# Side-chain changes in a minibinder against DinB

The starting design was a 63-residue helical minibinder against the damage-inducible protein DinB from Planctomycetota.

Target sequence: MKKELVEAWRTNNKINLMLIDTITDEGMNATLSKRGGRGVAGEFAHMHNVRRMHIENRAKEHLEGLVKFATGEVPSKAQLKKALKASGKAVEALLVGALEGKPKHRGFKKGIFTTLAYFVSHEAHHRGRILLTLKVSGNTLDKNMQMAIWGWDQI

Starting binder: NLTEEQIAEMHASLDEIEQLIVVLLEIKKSASGSNAKKIQNVIDDLEEIQYKIEDMIDEAMAQ

Modelled complex:
Amino acid sequence: MKKELVEAWRTNNKINLMLIDTITDEGMNATLSKRGGRGVAGEFAHMHNVRRMHIENRAKEHLEGLVKFATGEVPSKAQLKKALKASGKAVEALLVGALEGKPKHRGFKKGIFTTLAYFVSHEAHHRGRILLTLKVSGNTLDKNMQMAIWGWDQI
Amino acid sequence: NLTEEQIAEMHASLDEIEQLIVVLLEIKKSASGSNAKKIQNVIDDLEEIQYKIEDMIDEAMAQ
Repeated sequence: MKKELVEAWRTNNKINLMLIDTITDEGMNATLSKRGGRGVAGEFAHMHNVRRMHIENRAKEHLEGLVKFATGEVPSKAQLKKALKASGKAVEALLVGALEGKPKHRGFKKGIFTTLAYFVSHEAHHRGRILLTLKVSGNTLDKNMQMAIWGWDQI
Repeated sequence: NLTEEQIAEMHASLDEIEQLIVVLLEIKKSASGSNAKKIQNVIDDLEEIQYKIEDMIDEAMAQ
């Protein structure tokens, strides 16, 4: 159970890293909003900040070293990858700690599968917005990569 | 403190906003000049509302 839980979460995080690697610099700067919406880079920053928010309230001992991106900040690919790797490890520690009944590691009331599903679903929603933003800005993700991010047995 | 029903209503509103944005993006493809700009302004307004609602939900769910 622990191994499969960790693999599912890591697969989700690898998808984010694969996207950041594949998206062009122009694509990373793309926005739907002209007045200060998040845009592609901002959506990845938001995913990380939400992970950090959950860690702060659910497993605070894993908060150290998790940077917080400011509203409207447009982080570089390197900053986003570093942040998502760090918060990815923190969420993994929350999931494992909650599974093992470790003190100060609190998932959702319904249990560990709901906790994992919430984090994965939240980020899948924001990846959907990223892909939409790329499409409407003329930076459409390569078709093979669009398919590859669904290959959960291969990631 | 937000109730489960209030959160569900907020999610329903987010779904409606997203559908409106998709429709507006499609209409914008064939619009030009001031009409395209007007459509973009509405998209921008809808996104601002969307982000505010999302932040409220995210904060509630992180408690």

The binder lay against the target mainly through its second helix. Binder residues from Gln40 to Tyr51 ran along the target's Leu32–Arg38 loop. Further on, binder Glu54 paired with target Arg38 and Arg129, binder Asp58 hydrogen-bonded to target His46 and His122, and binder Met61 and Ala62 rested on a patch including target Met53, Phe108 and Tyr118.

All structures, and every gain, loss or tie described here, were computed rather than measured. Each variant was compared with the working design, the best one up to that point.

## 1. D15A

D15A was scored as a predicted gain and entered the working design. Neither aspartate nor alanine at this first-helix position made lasting contact with the target, so contacts did not explain the result. Alanine's greater preference for helices may have contributed.

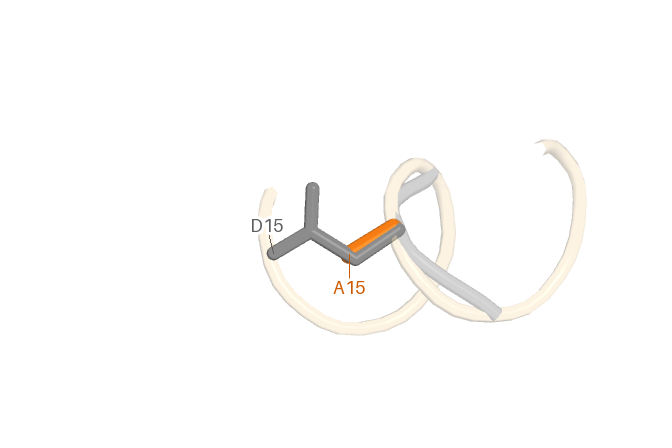
The D15A site, with no target residue close enough to draw; close-ups show old side chains in gray, new ones in orange and target residues in blue. Only one of the repeated predictions is pictured each time, with dashes for its possible hydrogen bonds; the discussion ignores those that don't recur across predictions.

## 2. N1S

N1S left predicted affinity essentially flat and was not kept. The binder's first residue lay in a loop and did not engage the target as either asparagine or serine.

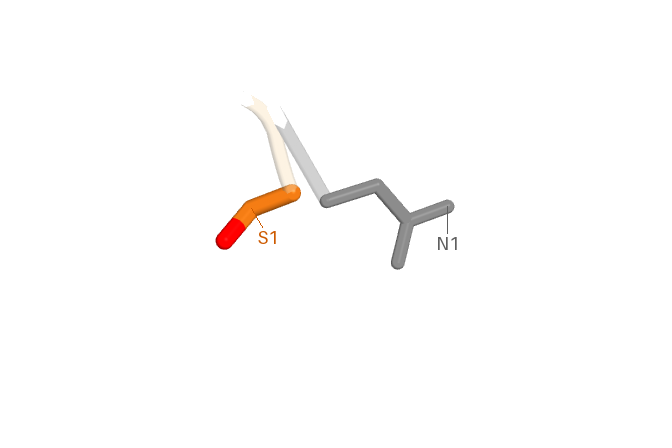
The N1S site, with no target residue near enough to show.

## 3. Q50L

Predicted affinity after Q50L stood above that of the working design, and the change was kept. Binder Gln50 had rested against target Arg129, which leucine only grazed, and binder Glu47 now leaned on target Ser33 without hydrogen-bonding to its backbone. These shifts offered no clear explanation for the gain.

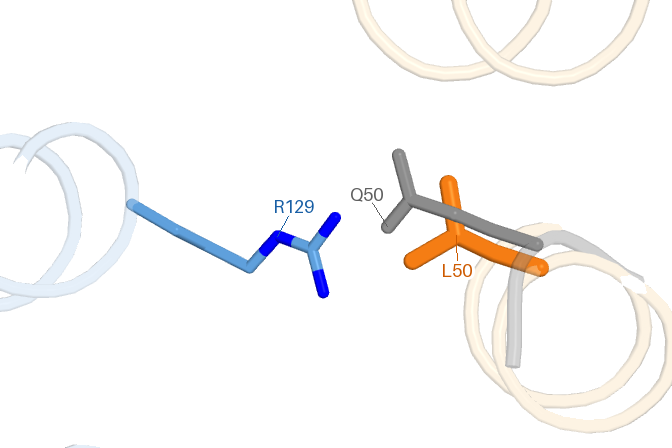
Q50L beside target Arg129.

## 4. L50I, E54R and D58N

The complex carrying L50I, E54R and D58N was predicted to be far weaker, and the variant was dropped. It could not be placed reliably on the target. Arginine at binder position 54 plausibly repelled target Arg38 and Arg129, the glutamate's former partners, while asparagine removed the charge facing target His46 and His122. The three effects could not be separated.

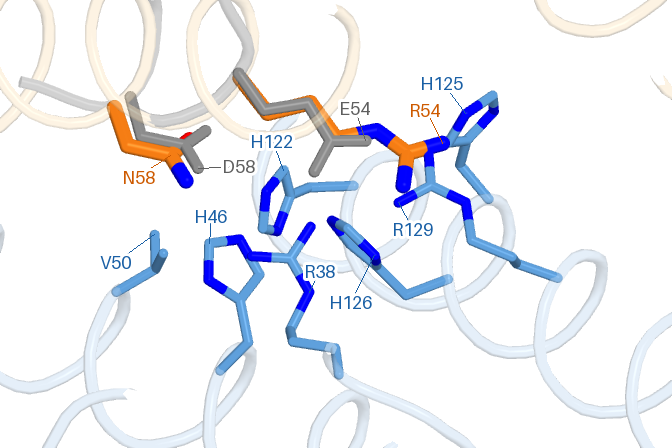
D58N and E54R laid onto the earlier design's pose, near target Arg38, His46, His122 and Arg129.

## 5. S34E

With S34E, the binder was expected to bind about as strongly as before, so serine stayed. This second-helix position had no persistent target partner with or without the added charge.

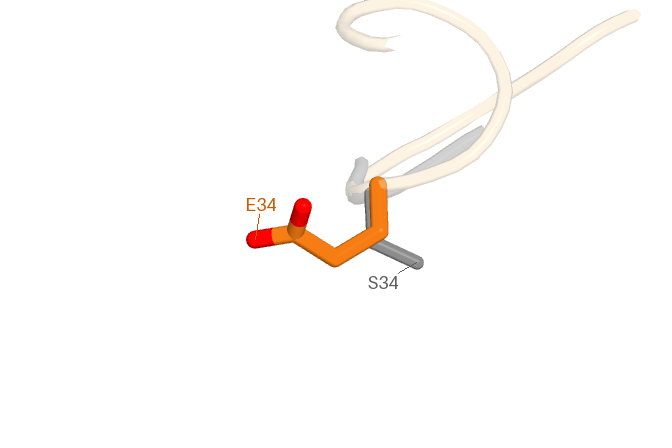
The S34E site, with no target residue within drawing range.

## 6. I43E, E48D and D55E

I43E, E48D and D55E together registered a large predicted loss and were discarded. Binder position 43 lost its light touch on target Leu32, position 48 kept its salt bridge to target Arg35, and position 55 brushed target Met53 instead of Arg38 and His46. Binder Glu47 gained a hydrogen bond to target Ser33, but binder Gln40 and Asp44 each lost a contact with the loop. A charge replacing isoleucine may have unsettled this region, although it was not tested alone.

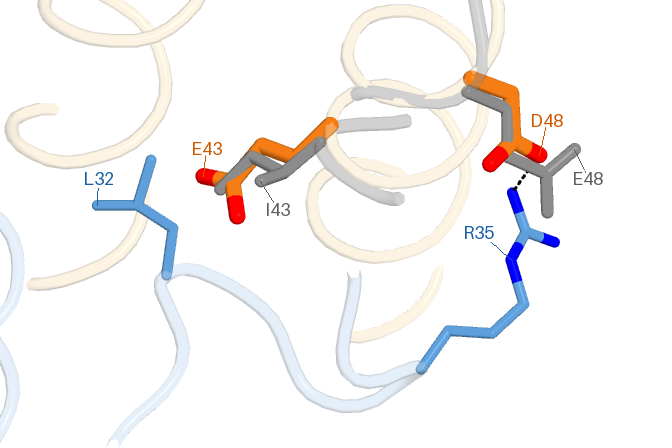
E48D and I43E near target Leu32 and Arg35.

## 7. H11R, I27L and N35R

H11R, I27L and N35R moved predicted affinity up, and all three were carried forward. Binder Arg11 reached from the first helix to hydrogen-bond with target Tyr118, which the shorter histidine had not done. Binder positions 27 and 35 remained without regular target contacts. The new bond was a possible contributor, but the gain belonged to the set.

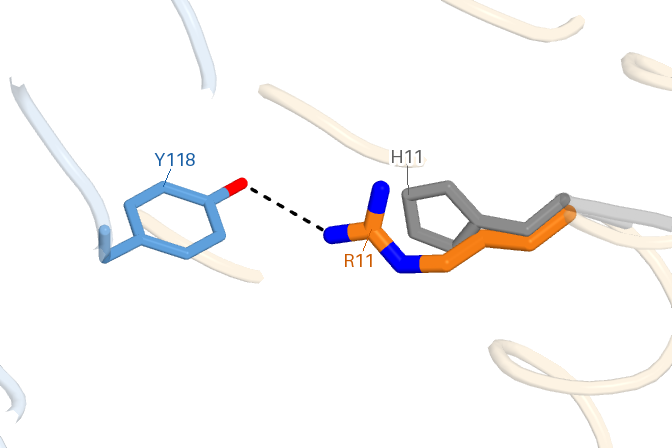
H11R beside target Tyr118.

## 8. Q40Y, N41L and L50Q

After Q40Y, N41L and L50Q, computed affinity fell far below that of the working design, which was retained. Binder Gln40 had bonded to the backbone of target Leu32 and lain against Lys34, whereas tyrosine only rested on Ser33. Binder position 41 lost its backbone hydrogen bond to target Arg35, and the restored Gln50 only skimmed target Arg129.

Binder Asp44 and Glu47 gained hydrogen bonds to the loop, but binder Glu18 lost its links to target His125 and Arg129. The disturbance thus extended to the first helix, with no single change identifiable as the cause.

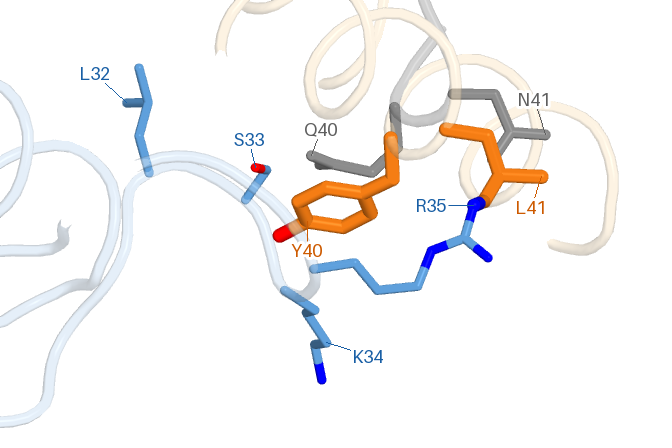
Q40Y and N41L along target Leu32, Ser33, Lys34 and Arg35.

## 9. E54L, D58A and Q63P

The variant with E54L, D58A and Q63P was modelled as binding far less tightly and was set aside. No dependable bound arrangement emerged. It lacked both carboxylates that had faced the target's arginines and histidines, a likely cost. Proline also constrained the binder's terminus, whose backbone had bonded to target Arg106.

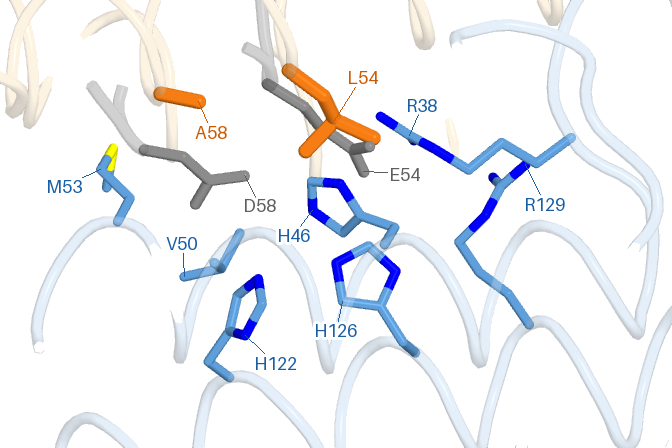
D58A and E54L with target Arg38, His46, His122 and Arg129.

## 10. A62H

Given A62H, the binder was expected to bind much more weakly, and alanine was retained. Binder Ala62 had nestled against target Met53 and His54, its backbone bonded to Asn57. The variant's placement was too uncertain to assign contacts, but an imidazole ring may have been too large for the space.

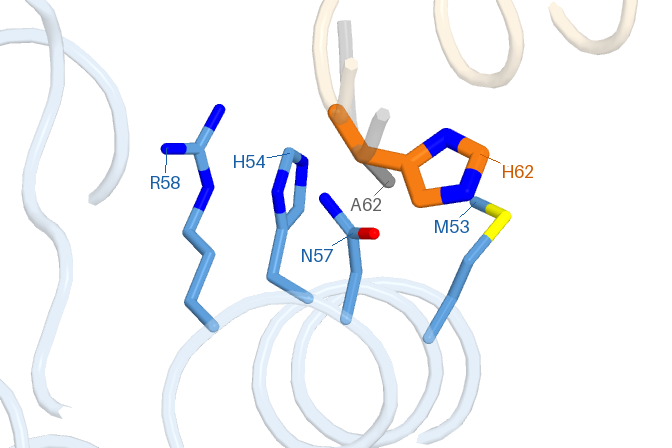
A62H among target Met53, His54, Asn57 and Arg58.

## 11. E47L

E47L came out as a predicted gain and joined the working design. Leucine lay against target Leu32 and Ser33, as glutamate had, while binder Leu25 lost its contact with Leu32. A nonpolar side chain probably suited the neighboring target leucine better than a carboxylate with no salt-bridge partner.

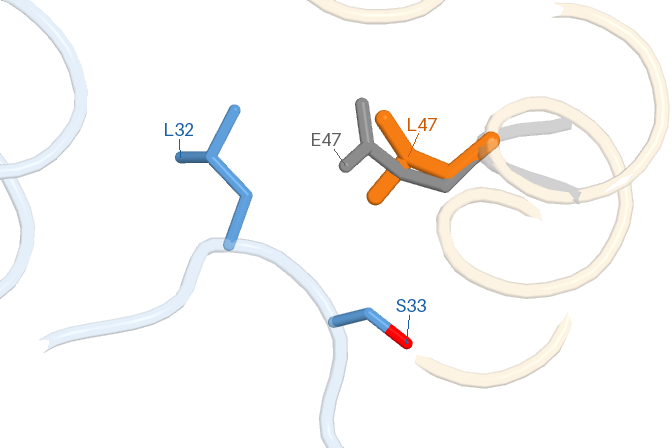
E47L against target Leu32 and Ser33.

## 12. D58L

D58L sent predicted affinity sharply down and was not adopted. Leucine touched target Val50 and Met53 but could not reproduce the aspartate's hydrogen bonds to His46 and His122. Binder Met61 gained contacts, while binder Arg11, Tyr51 and Glu59 each lost one. This single change suggested that nonpolar packing could not replace the bonds to the histidine pair.

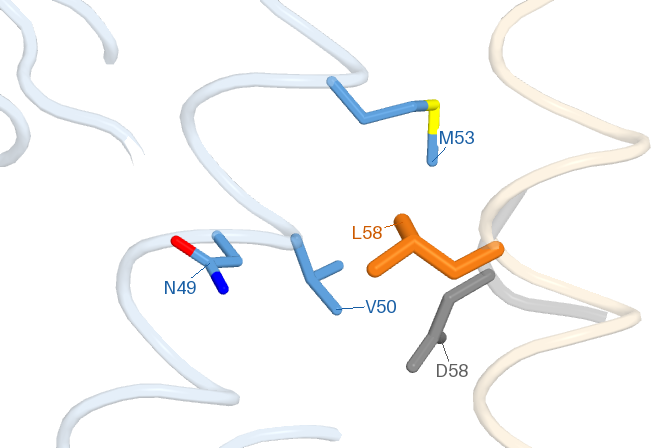
D58L near target Asn49, Val50 and Met53, with the old binder laid onto the new pose.

## 13. R11Q, S13R and N41D

Predicted affinity after R11Q, S13R and N41D stood roughly level with that of the working design, and none was kept. Binder position 11 lost its bond to target Tyr118, position 13 stayed clear of the target, and position 41 kept its backbone bond to target Arg35. The Tyr118 bond therefore appeared dispensable, unless the other changes compensated.

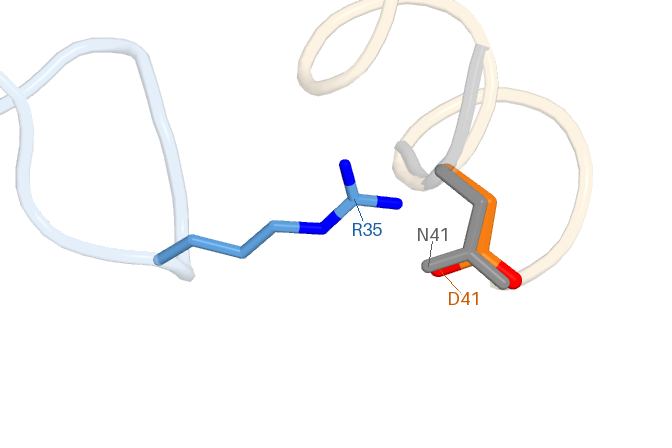
N41D beside target Arg35.

## 14. E59V

The E59V complex was predicted to be about as tight as that of the working design, so glutamate remained. Both side chains at binder position 59 rested on target Met53, suggesting that this contact did not need a charge.

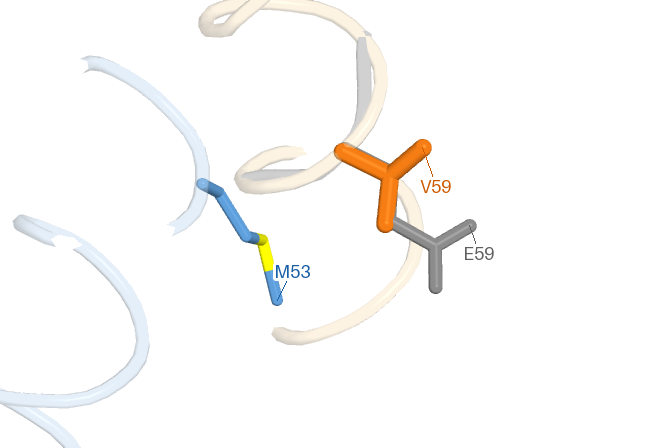
E59V against target Met53.

## 15. D45E

With D45E, the binder was expected to hold the target about equally well, and the change was not taken up. The longer acid preserved the salt bridge to target Arg35, although binder Asn41 lost its backbone bond to that residue. Either acid seemed adequate.

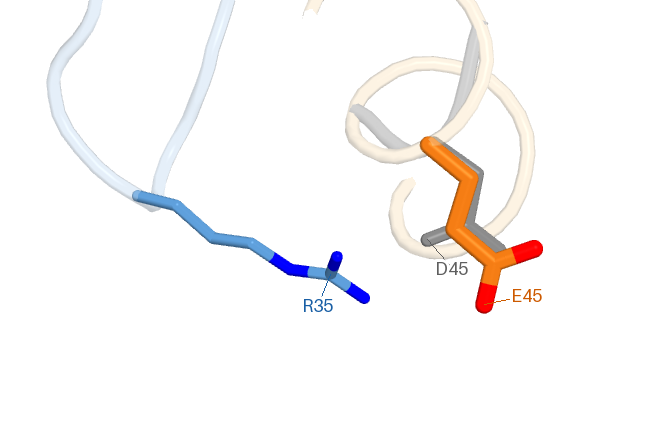
D45E beside target Arg35.

## 16. L25F

L25F was scored as neutral in the predictions and was left out. Binder Leu25 had contacted target Leu132, whereas phenylalanine met target Leu32 and Val136. One hydrophobic contact apparently substituted for another.

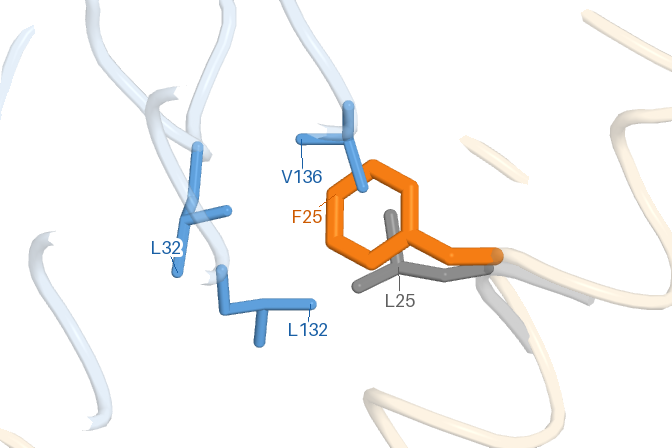
L25F among target Leu32, Leu132 and Val136.

## 17. D44K, L50Y and Q63Y

D44K, L50Y and Q63Y drove computed affinity steeply down and were discarded. Binder Asp44 had hydrogen-bonded to target Ser33 and the Lys34 backbone and formed a salt bridge with target Arg35. Lysine merely lay against that arginine, bringing like charges together.

Binder Tyr50 gained a hydrogen bond to target Arg129, and position 63 kept its backbone bond to target Arg106, but binder Arg11 and Glu18 lost their polar links. The charge reversal was a plausible cause, though not an isolated one.

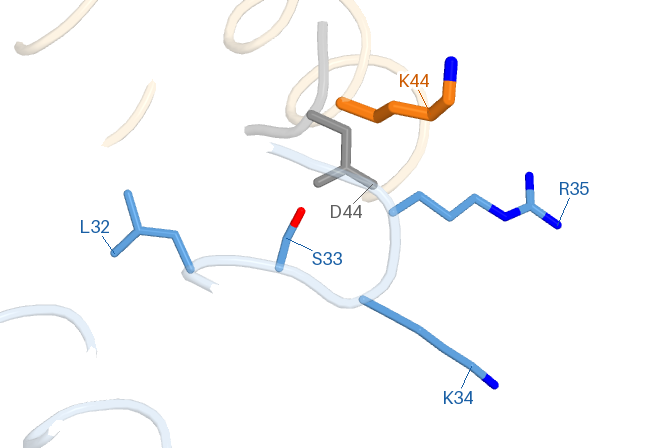
D44K beside target Leu32, Ser33, Lys34 and Arg35.

## 18. D58Y, E59I and M61K

Predicted affinity after D58Y, E59I and M61K lay far below that of the working design, which stood unchanged. Binder Tyr58 pressed against target His46 and His122 without bonding to them, and hydrogen-bonded to His126 instead. Binder Ile59 still met target Met53. Binder Lys61 kept the backbone bond to target Arg58 but lost methionine's packing on Phe108 and Tyr118, and binder Arg11 also released Tyr118. Both the lost histidine bonds and the lost aromatic packing may have mattered.

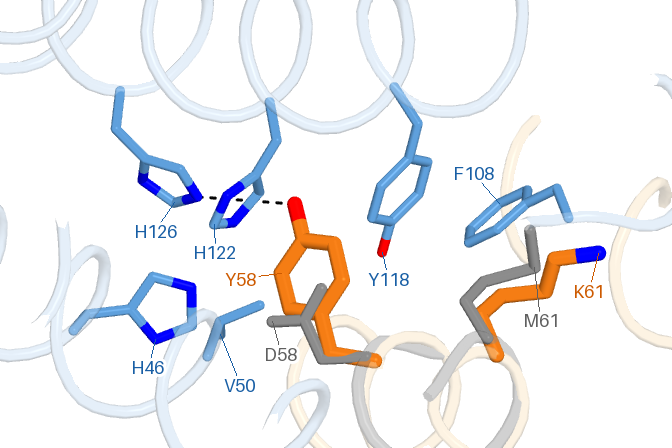
D58Y and M61K with target His46, Phe108, Tyr118, His122 and His126.

## 19. D44W

The D44W complex was predicted to be less tight, and aspartate was kept. Tryptophan spread over target Ser33, Arg35, Gly36 and Gly37 but made none of the aspartate's polar bonds. Binder Asn41 and Asp45 also lost their links to target Arg35, and binder Leu47 left Ser33. Broader coverage apparently did not make up for the polar network.

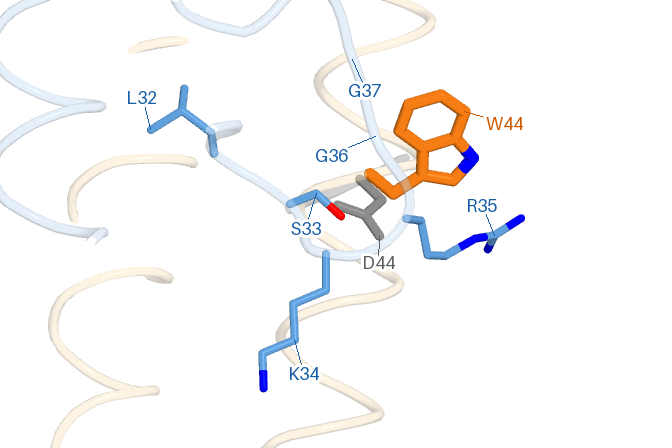
D44W along the target loop from Leu32 to Gly37.

## The final design and what the target wants

The best design overall was variant 11, carrying H11R, D15A, I27L, N35R, E47L and Q50L. It was predicted to bind far better than the start, with a confidently modelled interface.

Final binder: NLTEEQIAEMRASLAEIEQLIVVLLELKKSASGSRAKKIQNVIDDLLEILYKIEDMIDEAMAQ

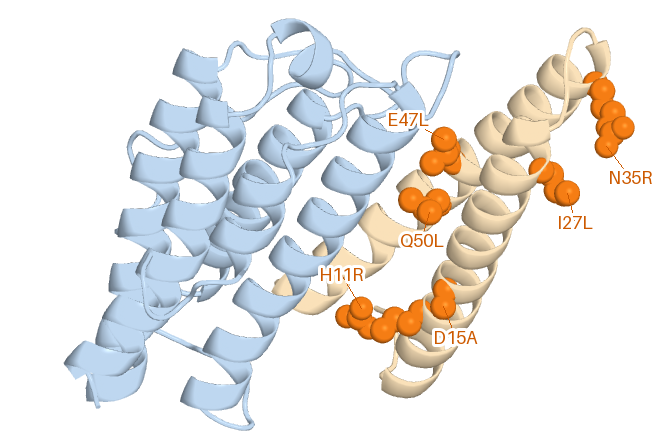
The final complex, with the target in pale blue, the binder in pale orange and side chains that differ from the start as orange spheres.

The predictions favored acids facing the target's basic and histidine-rich surface. The clearest cases were binder Asp44 at the target's Ser33–Arg35 stretch and binder Asp58 at target His46 and His122. Binder Glu54, bridging target Arg38 and Arg129, fitted this pattern but was never changed alone. Binder Glu18 and an acid at position 45 supplied further salt bridges.

Leucine was favored at binder position 47, beside target Leu32, and less explicably at position 50. Small alanine was preferred over histidine at position 62. Binder Gln40 and Tyr51 on the target loop, and Met61 on the aromatic patch, persisted without being tested individually. Positions 25 and 59 each tolerated a hydrophobic substitute.

The predictions argued against trading the acids at binder positions 44, 54 and 58 for nonpolar or positive side chains, and against crowding position 62, even where a larger residue might cover more of the target.